Side-chain edits in a minibinder against a START domain protein

The target is a START domain-containing protein from Rhodanobacteraceae: MSKPGIRTAPVLLSALLLAAATLSAHATDYQLADGRVRFSAPDAWPQIMMQTSGNPQFMAFQVPDPAPVSQRVLARVTVTVVKMLNGPAFQQWVNQRVQHSHQLPGYESVAQPGSSSNVVRYTALESGVRMSYSERYFLKGLEGVQLRCLRPNRGEVDAAWVASFDKGCDAIAASLQQGG

The starting design is a 71-residue minibinder: MKIHKIKIIAKPERVKEITRKLEEKLKEKFKNEDLEIKIEVEGGKDPDFYDVILYDNQPREDILDILEGVI

Modelled complex:
């Protein structure tokens, strides 16, 4: 009589863990600018608005938020693509977008670590809720890309949810690539 | 004529409100311009899917702020 119990129990646990891991690893690939900009976003973050023709183009994703604040504001991510003439035009566009954010109600810049940041961070009020903004700008070929991640500020949502949101935002940023 | 096709994925009441706000804001923003802006809502295959088609004969970067504002 063989001894399959030890091997059987580890295999069953491993199969359950693999199934859970595969479900948690699901992401969908997206394209903007006729495929010249590509990125991935978590399946758990459903797409809620998109414009995929013309200039500019963008996609908006809802990030589910179980906290009560979700009845007043929507945690969300947007990816925006604008056709650029050249690198100087891209820098001018970035400067203009960042300067426009100063007009938001209750705007407060967030100090950024020196060499570690390609991220513009600030907070502002939306419907009476302080929201945390994280913006990143990329030039992919001649496509200017803004990734904006917008969530309730710390204190409105718990730290674990904030970490999960920020990690998902980083994952989208890391997935951005120039396509053909 | 340039077509801006916007897809909104929400319940019908929310789609109606977003579309109303979008039309209102676009008409106010461009009221002094000699151009035609048309918004069409198309039903998707999924009852929570709606396509909003915006007709605009010019590219308009400033509609981004309007689109973001109706979310």
């Amino acid at each position: 009589m063989s001894k399959p119990g030890i091997r059987t129990a580890p295999v069953l646990l491993s199969a359950l863990l693999l199934a859970a891991a595969t479900l948690s690893a699901h992401a969908t690939d997206y394209q903007l600018a006729d495929g010249r900009v590509r990125f991935s976003a978590p399946d758990a973050w459903p797409q809620i608005m998109m414009q995929t023709s013309g200039n500019p183009q963008f996609m908006a994703f809802q990030v589910p938020d179980p906290a009560p604040v979700s009845q007043r504001v929507l945690a969300r991510v947007t990816v925006t693509v604008v056709k650029m003439l050249n690198g100087p035009a891209f820098q001018q566009w970035v400067n203009q977008r960042v300067q426009h954010s100063h007009q938001l109600p209750g705007y407060e810049s967030v100090a950024q670590p020196g060499s570690s940041s390609n991220v513009v961070r600030y907070t502002a009020l939306e419907s009476g809720v302080r929201m945390s903004y994280s913006e990143r700008y990329f030039l992919k070929g001649l496509e200017g890309v803004q990734l904006r991640c917008l969530r309730p500020n710390r204190g409105e949502v718990d730290a674990a949810w904030v970490a999960s949101f920020d990690k998902g935002c980083d994952a989208i940023a890391a997935s951005l690539q120039q396509g053909g | 004529m340039k077509i801006h096709k916007i897809k909104i994925i929400a319940k019908p009441e929310r789609v109606k409100e977003i579309t109303r706000k979008l039309e209102e804001k676009l008409k106010e923003k461009f009221k002094n311009e000699d151009l035609e802006i048309k918004i069409e809502v198309e039903g998707g295959k999924d009852p929570d899917f709606y396509d909003v088609i915006l007709y605009d004969n010019q590219p308009r970067e400033d509609i981004l702020d309007i689109l973001e504002g109706v979310i």

The site has two parts. The binder's first strand pairs with the target strand running from I48 to Q51, while its second helix lies against target P56, F58 and T80, with target R97 and R148 alongside. All structures and binding outcomes here are computed predictions, and none comes from an experiment. Each trial edits the baseline, the best design so far, which at first is the starting design.

Trial 1 changes P to I at position 59, in a binder loop where the proline only grazes target N55. With isoleucine in the binder, predicted affinity falls, and the edit is dropped. The variant cannot be placed reliably on the target. Since proline contributes so little contact, its value may lie in shaping the loop before the second helix.

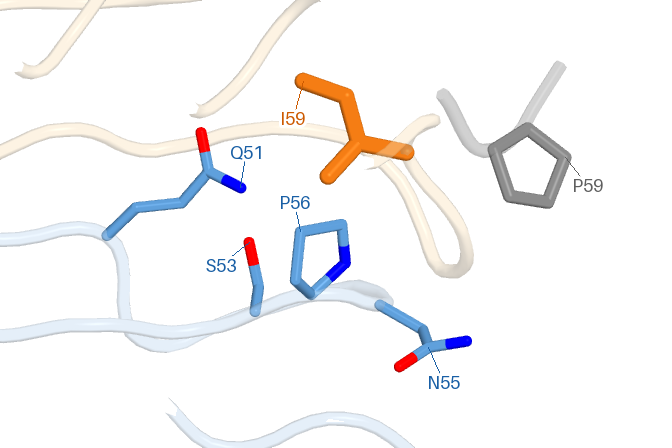
P to I at position 59, overlaid on the baseline pose near target N55 and P56, with the old side chain gray, the new one orange and target residues blue. Each close-up shows one of several predicted models, with close polar atoms joined by dashes; a bond that most other predictions lack is treated as absent in the text.

Trial 2 changes H to M at position 4, where the first-strand histidine rests against target Q51 and hydrogen bonds to it. Following this edit, modelled binding is reduced, so histidine stays. There is no dependable pose to inspect, but methionine is a poor hydrogen-bonding partner for a glutamine, which could explain the loss.

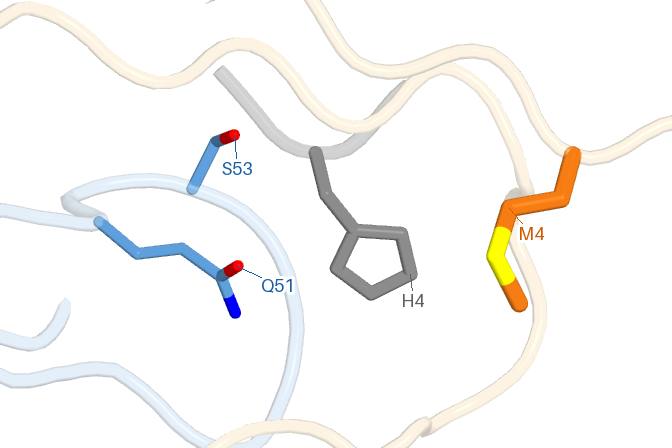
H to M at position 4, overlaid on the baseline pose beside target Q51 and S53.

Trial 3 changes I to K at position 8, further along that strand, where isoleucine sits against target M49. Predicted affinity turns out lower, and the baseline stands. The variant's placement is uncertain, though a charged amine is likely an awkward neighbour for a nonpolar methionine.

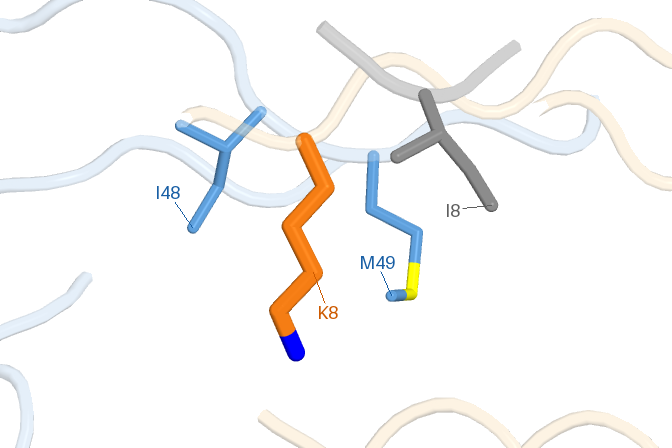
I to K at position 8, with target I48 and M49.

Trial 4 combines K to Y at position 7, I to V at position 8 and R to M at position 14. Binder K7 lies against target M50 and pairs with its backbone, I8 touches target M49, and R14, in the first helix, brushes target L74. Once these edits are made, the binder is expected to grip more loosely than the baseline, and none is kept. No clear pose emerges, and the cost cannot be assigned to any one edit.

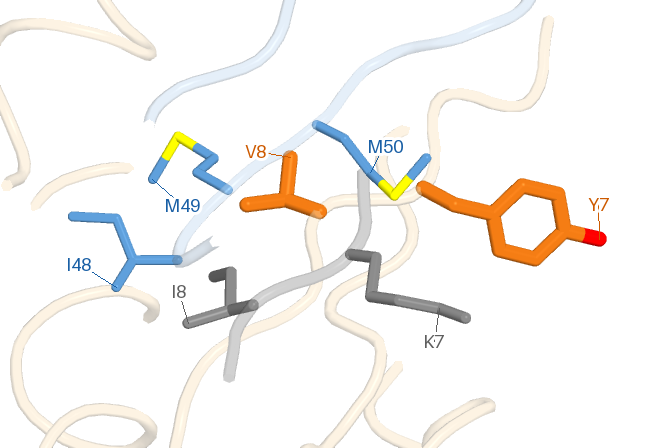
K to Y at position 7 and I to V at position 8, overlaid on the baseline pose along target I48, M49 and M50.

Trial 5 changes P to K at position 59, I to L at position 63 and L to R at position 67. The loop proline grazes target N55; in the binder's second helix, I63 has no consistent partner and L67 just reaches target M49 and Q51. The model suggests that the set leaves affinity lower than before, so it is discarded. Without a trustworthy pose, I can only suspect a loosened loop or an unwelcome charge near target M49.

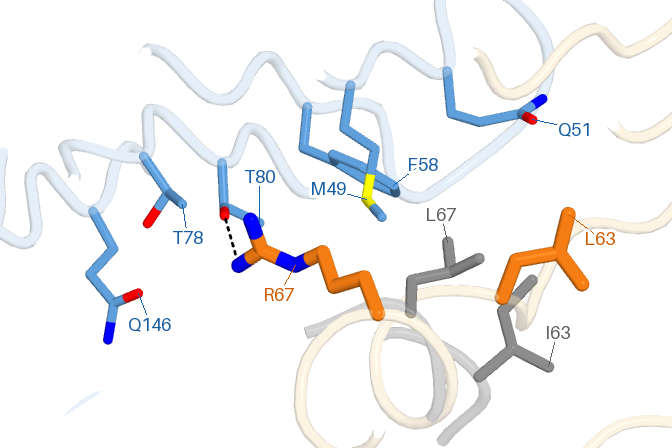
L to R at position 67 and I to L at position 63, with target M49, Q51 and F58.

Trial 6 changes K to I at position 7, I to D at position 9 and E to V at position 61. Binder K7 and I9 make backbone hydrogen bonds to target M50 and I48 respectively, while E61 in the second helix has no lasting contact. With these in the binder, computed affinity falls, and the baseline is retained. The geometry is unresolved, but aspartate is a poor strand former and might disturb the pairing.

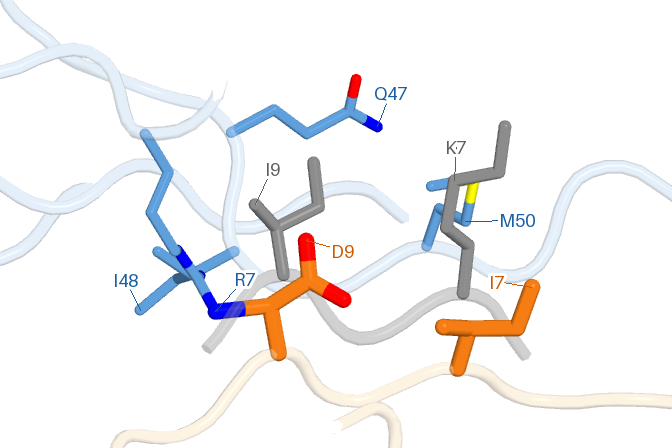
I to D at position 9 and K to I at position 7, with target Q47, I48 and M50.

Trial 7 changes V to K at position 70, where the end of the second helix lightly touches target M49. Following the edit, predicted binding is reduced, and valine stays. No reliable pose shows why, although this may be another case of charge sitting badly near that methionine.

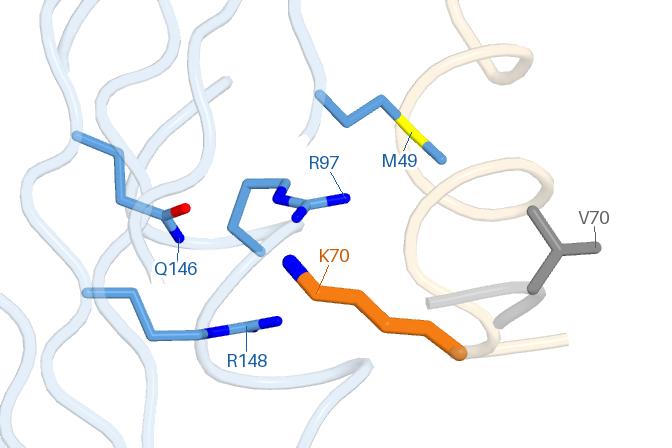
V to K at position 70, overlaid on the baseline pose with target M49, R97 and R148.

Trial 8 takes E to V at position 61 alone, replacing a glutamate that has no regular partner on the target. Predicted affinity turns out about the same, and the baseline keeps glutamate. The valine skims target P56, V82 and W93, apparently too lightly to matter. This suggests that the loss in trial 6 involves one or both strand edits.

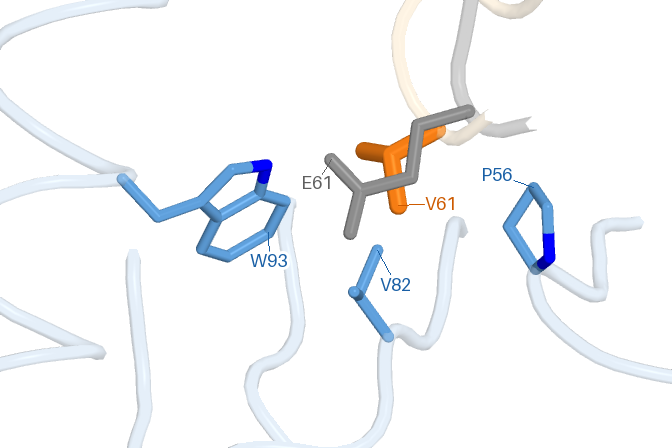
E to V at position 61, with target P56, V82 and W93.

Trial 9 changes R to V at position 60, at the start of the second helix, where arginine makes only glancing contact with target N55 and P56. Once the edit is made, the binder is expected to grip more tightly, and this becomes the baseline. Valine settles against both of those loop residues. A compact nonpolar group probably fits the proline ring better than a long, flexible, charged one.

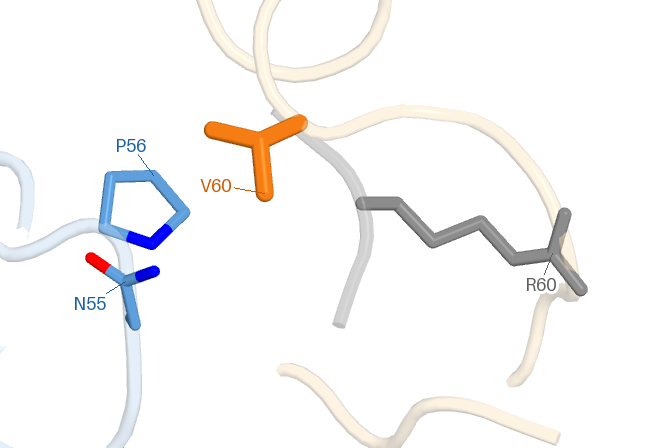
R to V at position 60, with target N55 and P56.

Trial 10 changes K to W at position 7, I to L at position 9 and L to F at position 64. Binder K7 and I9 hold the strand pairing and both touch target M50, with I9 also meeting target Q47; L64, in the second helix, rests on target P56 and T80. The model suggests that these edits leave affinity far lower, and all are dropped. No convincing pose remains. The two added aromatics may crowd the interface, but their effects are not separated from that of the leucine.

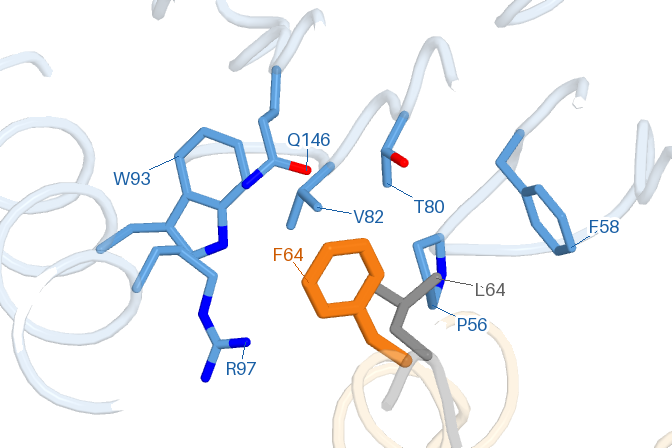
L to F at position 64, with target P56, F58 and T80.

Trial 11 makes three edits in the second helix: V to W at position 60, D to S at position 65 and L to V at position 67. Binder V60 lies on target N55 and P56, D65 forms a salt bridge with target R97 and a hydrogen bond with target H100, and L67 now meets target F58. With these edits in, predicted affinity roughly holds, and the baseline is unchanged. Tryptophan spans target P56 and V82, serine only brushes H100, and valine still meets F58. Binder L64 also picks up target F58, while I9 loses target Q47. New nonpolar contact may be offsetting the lost salt bridge.

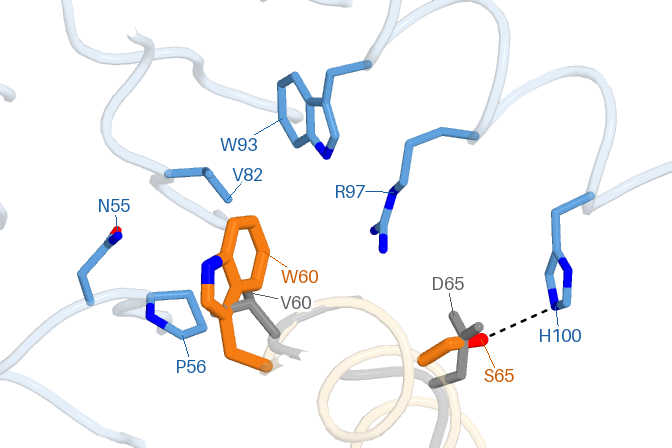
V to W at position 60 and D to S at position 65, with target P56, V82, R97 and H100.

Trial 12 changes E to M at position 68, a second-helix glutamate that forms a salt bridge with target R148. Following this edit, modelled binding is reduced, and it is not kept. The pose is uncertain; presumably methionine gives up the charge pair without packing well enough to repay it.

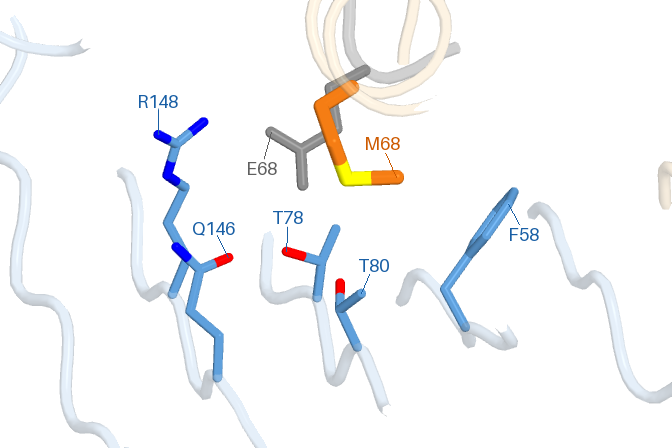
E to M at position 68, with target F58, T78 and R148.

Trial 13 changes K to E at position 2, L to M at position 64 and E to F at position 68. Binder K2, in a loop, has no stable target contact, L64 rests on target P56 and T80, and E68 pairs with target R148. Predicted affinity turns out higher, and all three edits enter the baseline.

The new glutamate still has no partner, and methionine keeps the leucine's contacts. Phenylalanine lies against target F58 and T78, with a backbone hydrogen bond to target R76. Binder D65 takes up the bridge to target R148 and binder I71 gains target I48, while target Q51 loses its hydrogen bond with binder H4 and its contact with I6. An aromatic ring at position 68 may fill this surface as methionine could not, but no edit is isolated here.

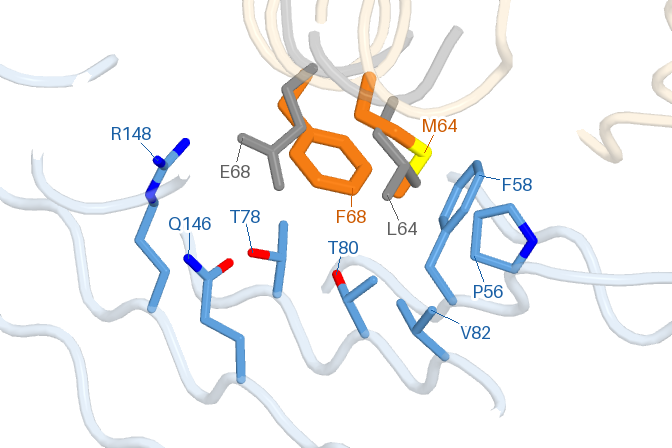
E to F at position 68 and L to M at position 64, with target P56, F58, T78, T80 and R148.

Trial 14 takes I to V at position 8 alone, trimming a carbon from the side chain that touches target M49. Once it is made, the binder is expected to hold on more loosely, so isoleucine stays. Valine still reaches M49, binder I18 joins it there, and binder F68 gains target T80. However, binder I9, M64 and D65 lose their respective contacts with target M50, T80 and R148. The smaller side chain seems to alter how the whole binder sits, and it may have contributed to the loss in trial 4.

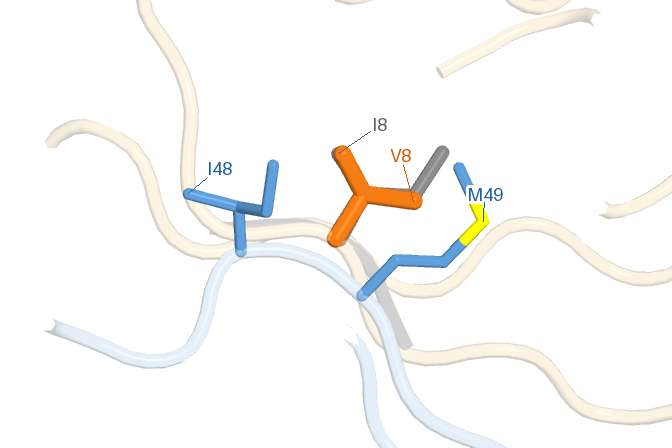
I to V at position 8, with target I48 and M49.

Trial 15 changes D to I at position 56, in the binder's third strand, where aspartate has no persistent contact with the target. The model suggests that this leaves affinity far higher than before, and the variant becomes the baseline. Isoleucine has no persistent contact either. Elsewhere, binder I6, I9 and V60 gain target Q51, I48 and F58 respectively, while binder M64, D65 and L67 lose target T80, R148 and F58. These exchanges do not explain so large a gain. Isoleucine favors strands much more than aspartate does, so it may steady the binder's own fold.

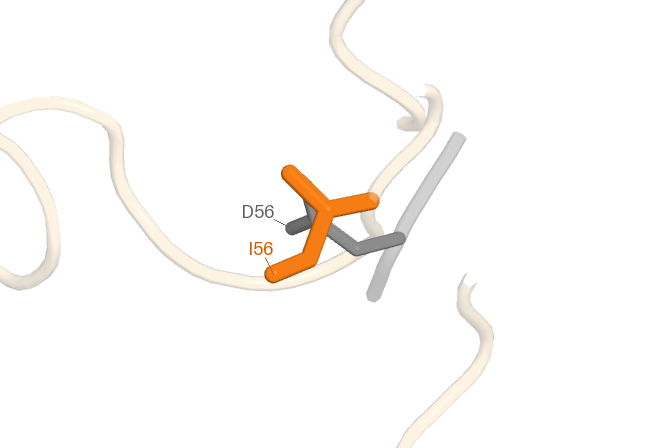
D to I at position 56, with the earlier binder overlaid on the new pose and no target residue near enough to draw.

Trial 16 changes E to K at position 61, where the glutamate now forms a salt bridge with target R97. With lysine in the binder, predicted affinity falls steeply, and the edit is dropped. Lysine lies against target P56 instead. Binder L67 regains target F58, and binder F68 shifts from target A60 and R76 to F58 and T78. Reversing the charge probably turns attraction to the arginine into repulsion. Valine in trial 8, by comparison, adds no positive charge and has no bridge to break.

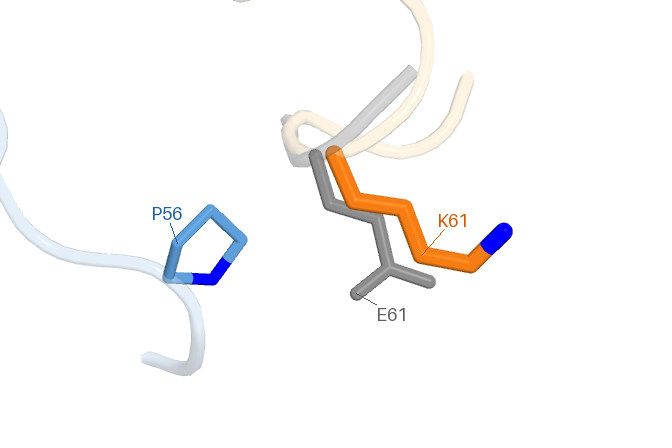
E to K at position 61 beside target P56, with the earlier binder overlaid on the new pose.

The best design overall is the one from trial 15: MEIHKIKIIAKPERVKEITRKLEEKLKEKFKNEDLEIKIEVEGGKDPDFYDVILYINQPVEDIMDILFGVI

It carries K to E at position 2, D to I at position 56, R to V at position 60, L to M at position 64 and E to F at position 68. Its interface is modelled with confidence, and it is predicted to bind far better than the starting design.

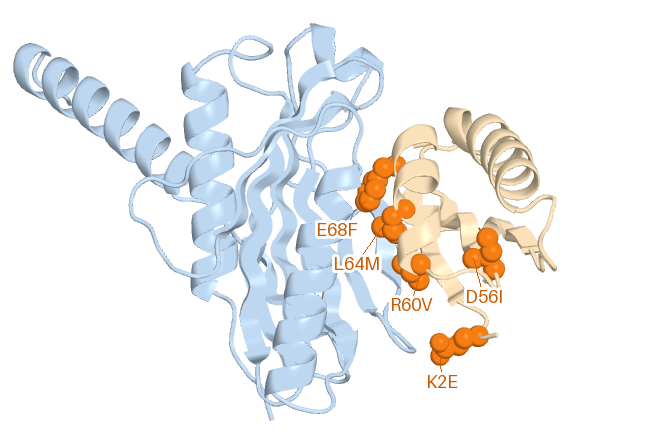
The whole final complex, with the target pale blue, the binder pale orange and side chains that differ from the start shown as orange spheres.

The predictions favor a binder that pairs with the backbone of target M50 and I48 through positions 7 and 9. Along that binder strand, histidine is preferred to methionine at position 4, beside target Q51, and isoleucine to valine or lysine at position 8. Target M49 ends up surrounded by nonpolar side chains from binder I6, I8, L67, F68 and I71.

On the binder's helix, they favor a nonpolar residue such as valine at position 60 against target P56 and F58, and an acid at position 61 facing target R97. Methionine at 64 on target F58 and phenylalanine at 68 on target M49, A60 and R76 are supported only as a set with glutamate at 2. Behind the interface, isoleucine at 56 and proline at 59 are preferred, perhaps for holding the binder's shape. The predictions argue against lysine at positions 8, 61 and 70, against swapping the acid at 68 for methionine alone, and, less certainly because the edits come in groups, against bulky aromatics at 7 and 64 or aspartate at 9.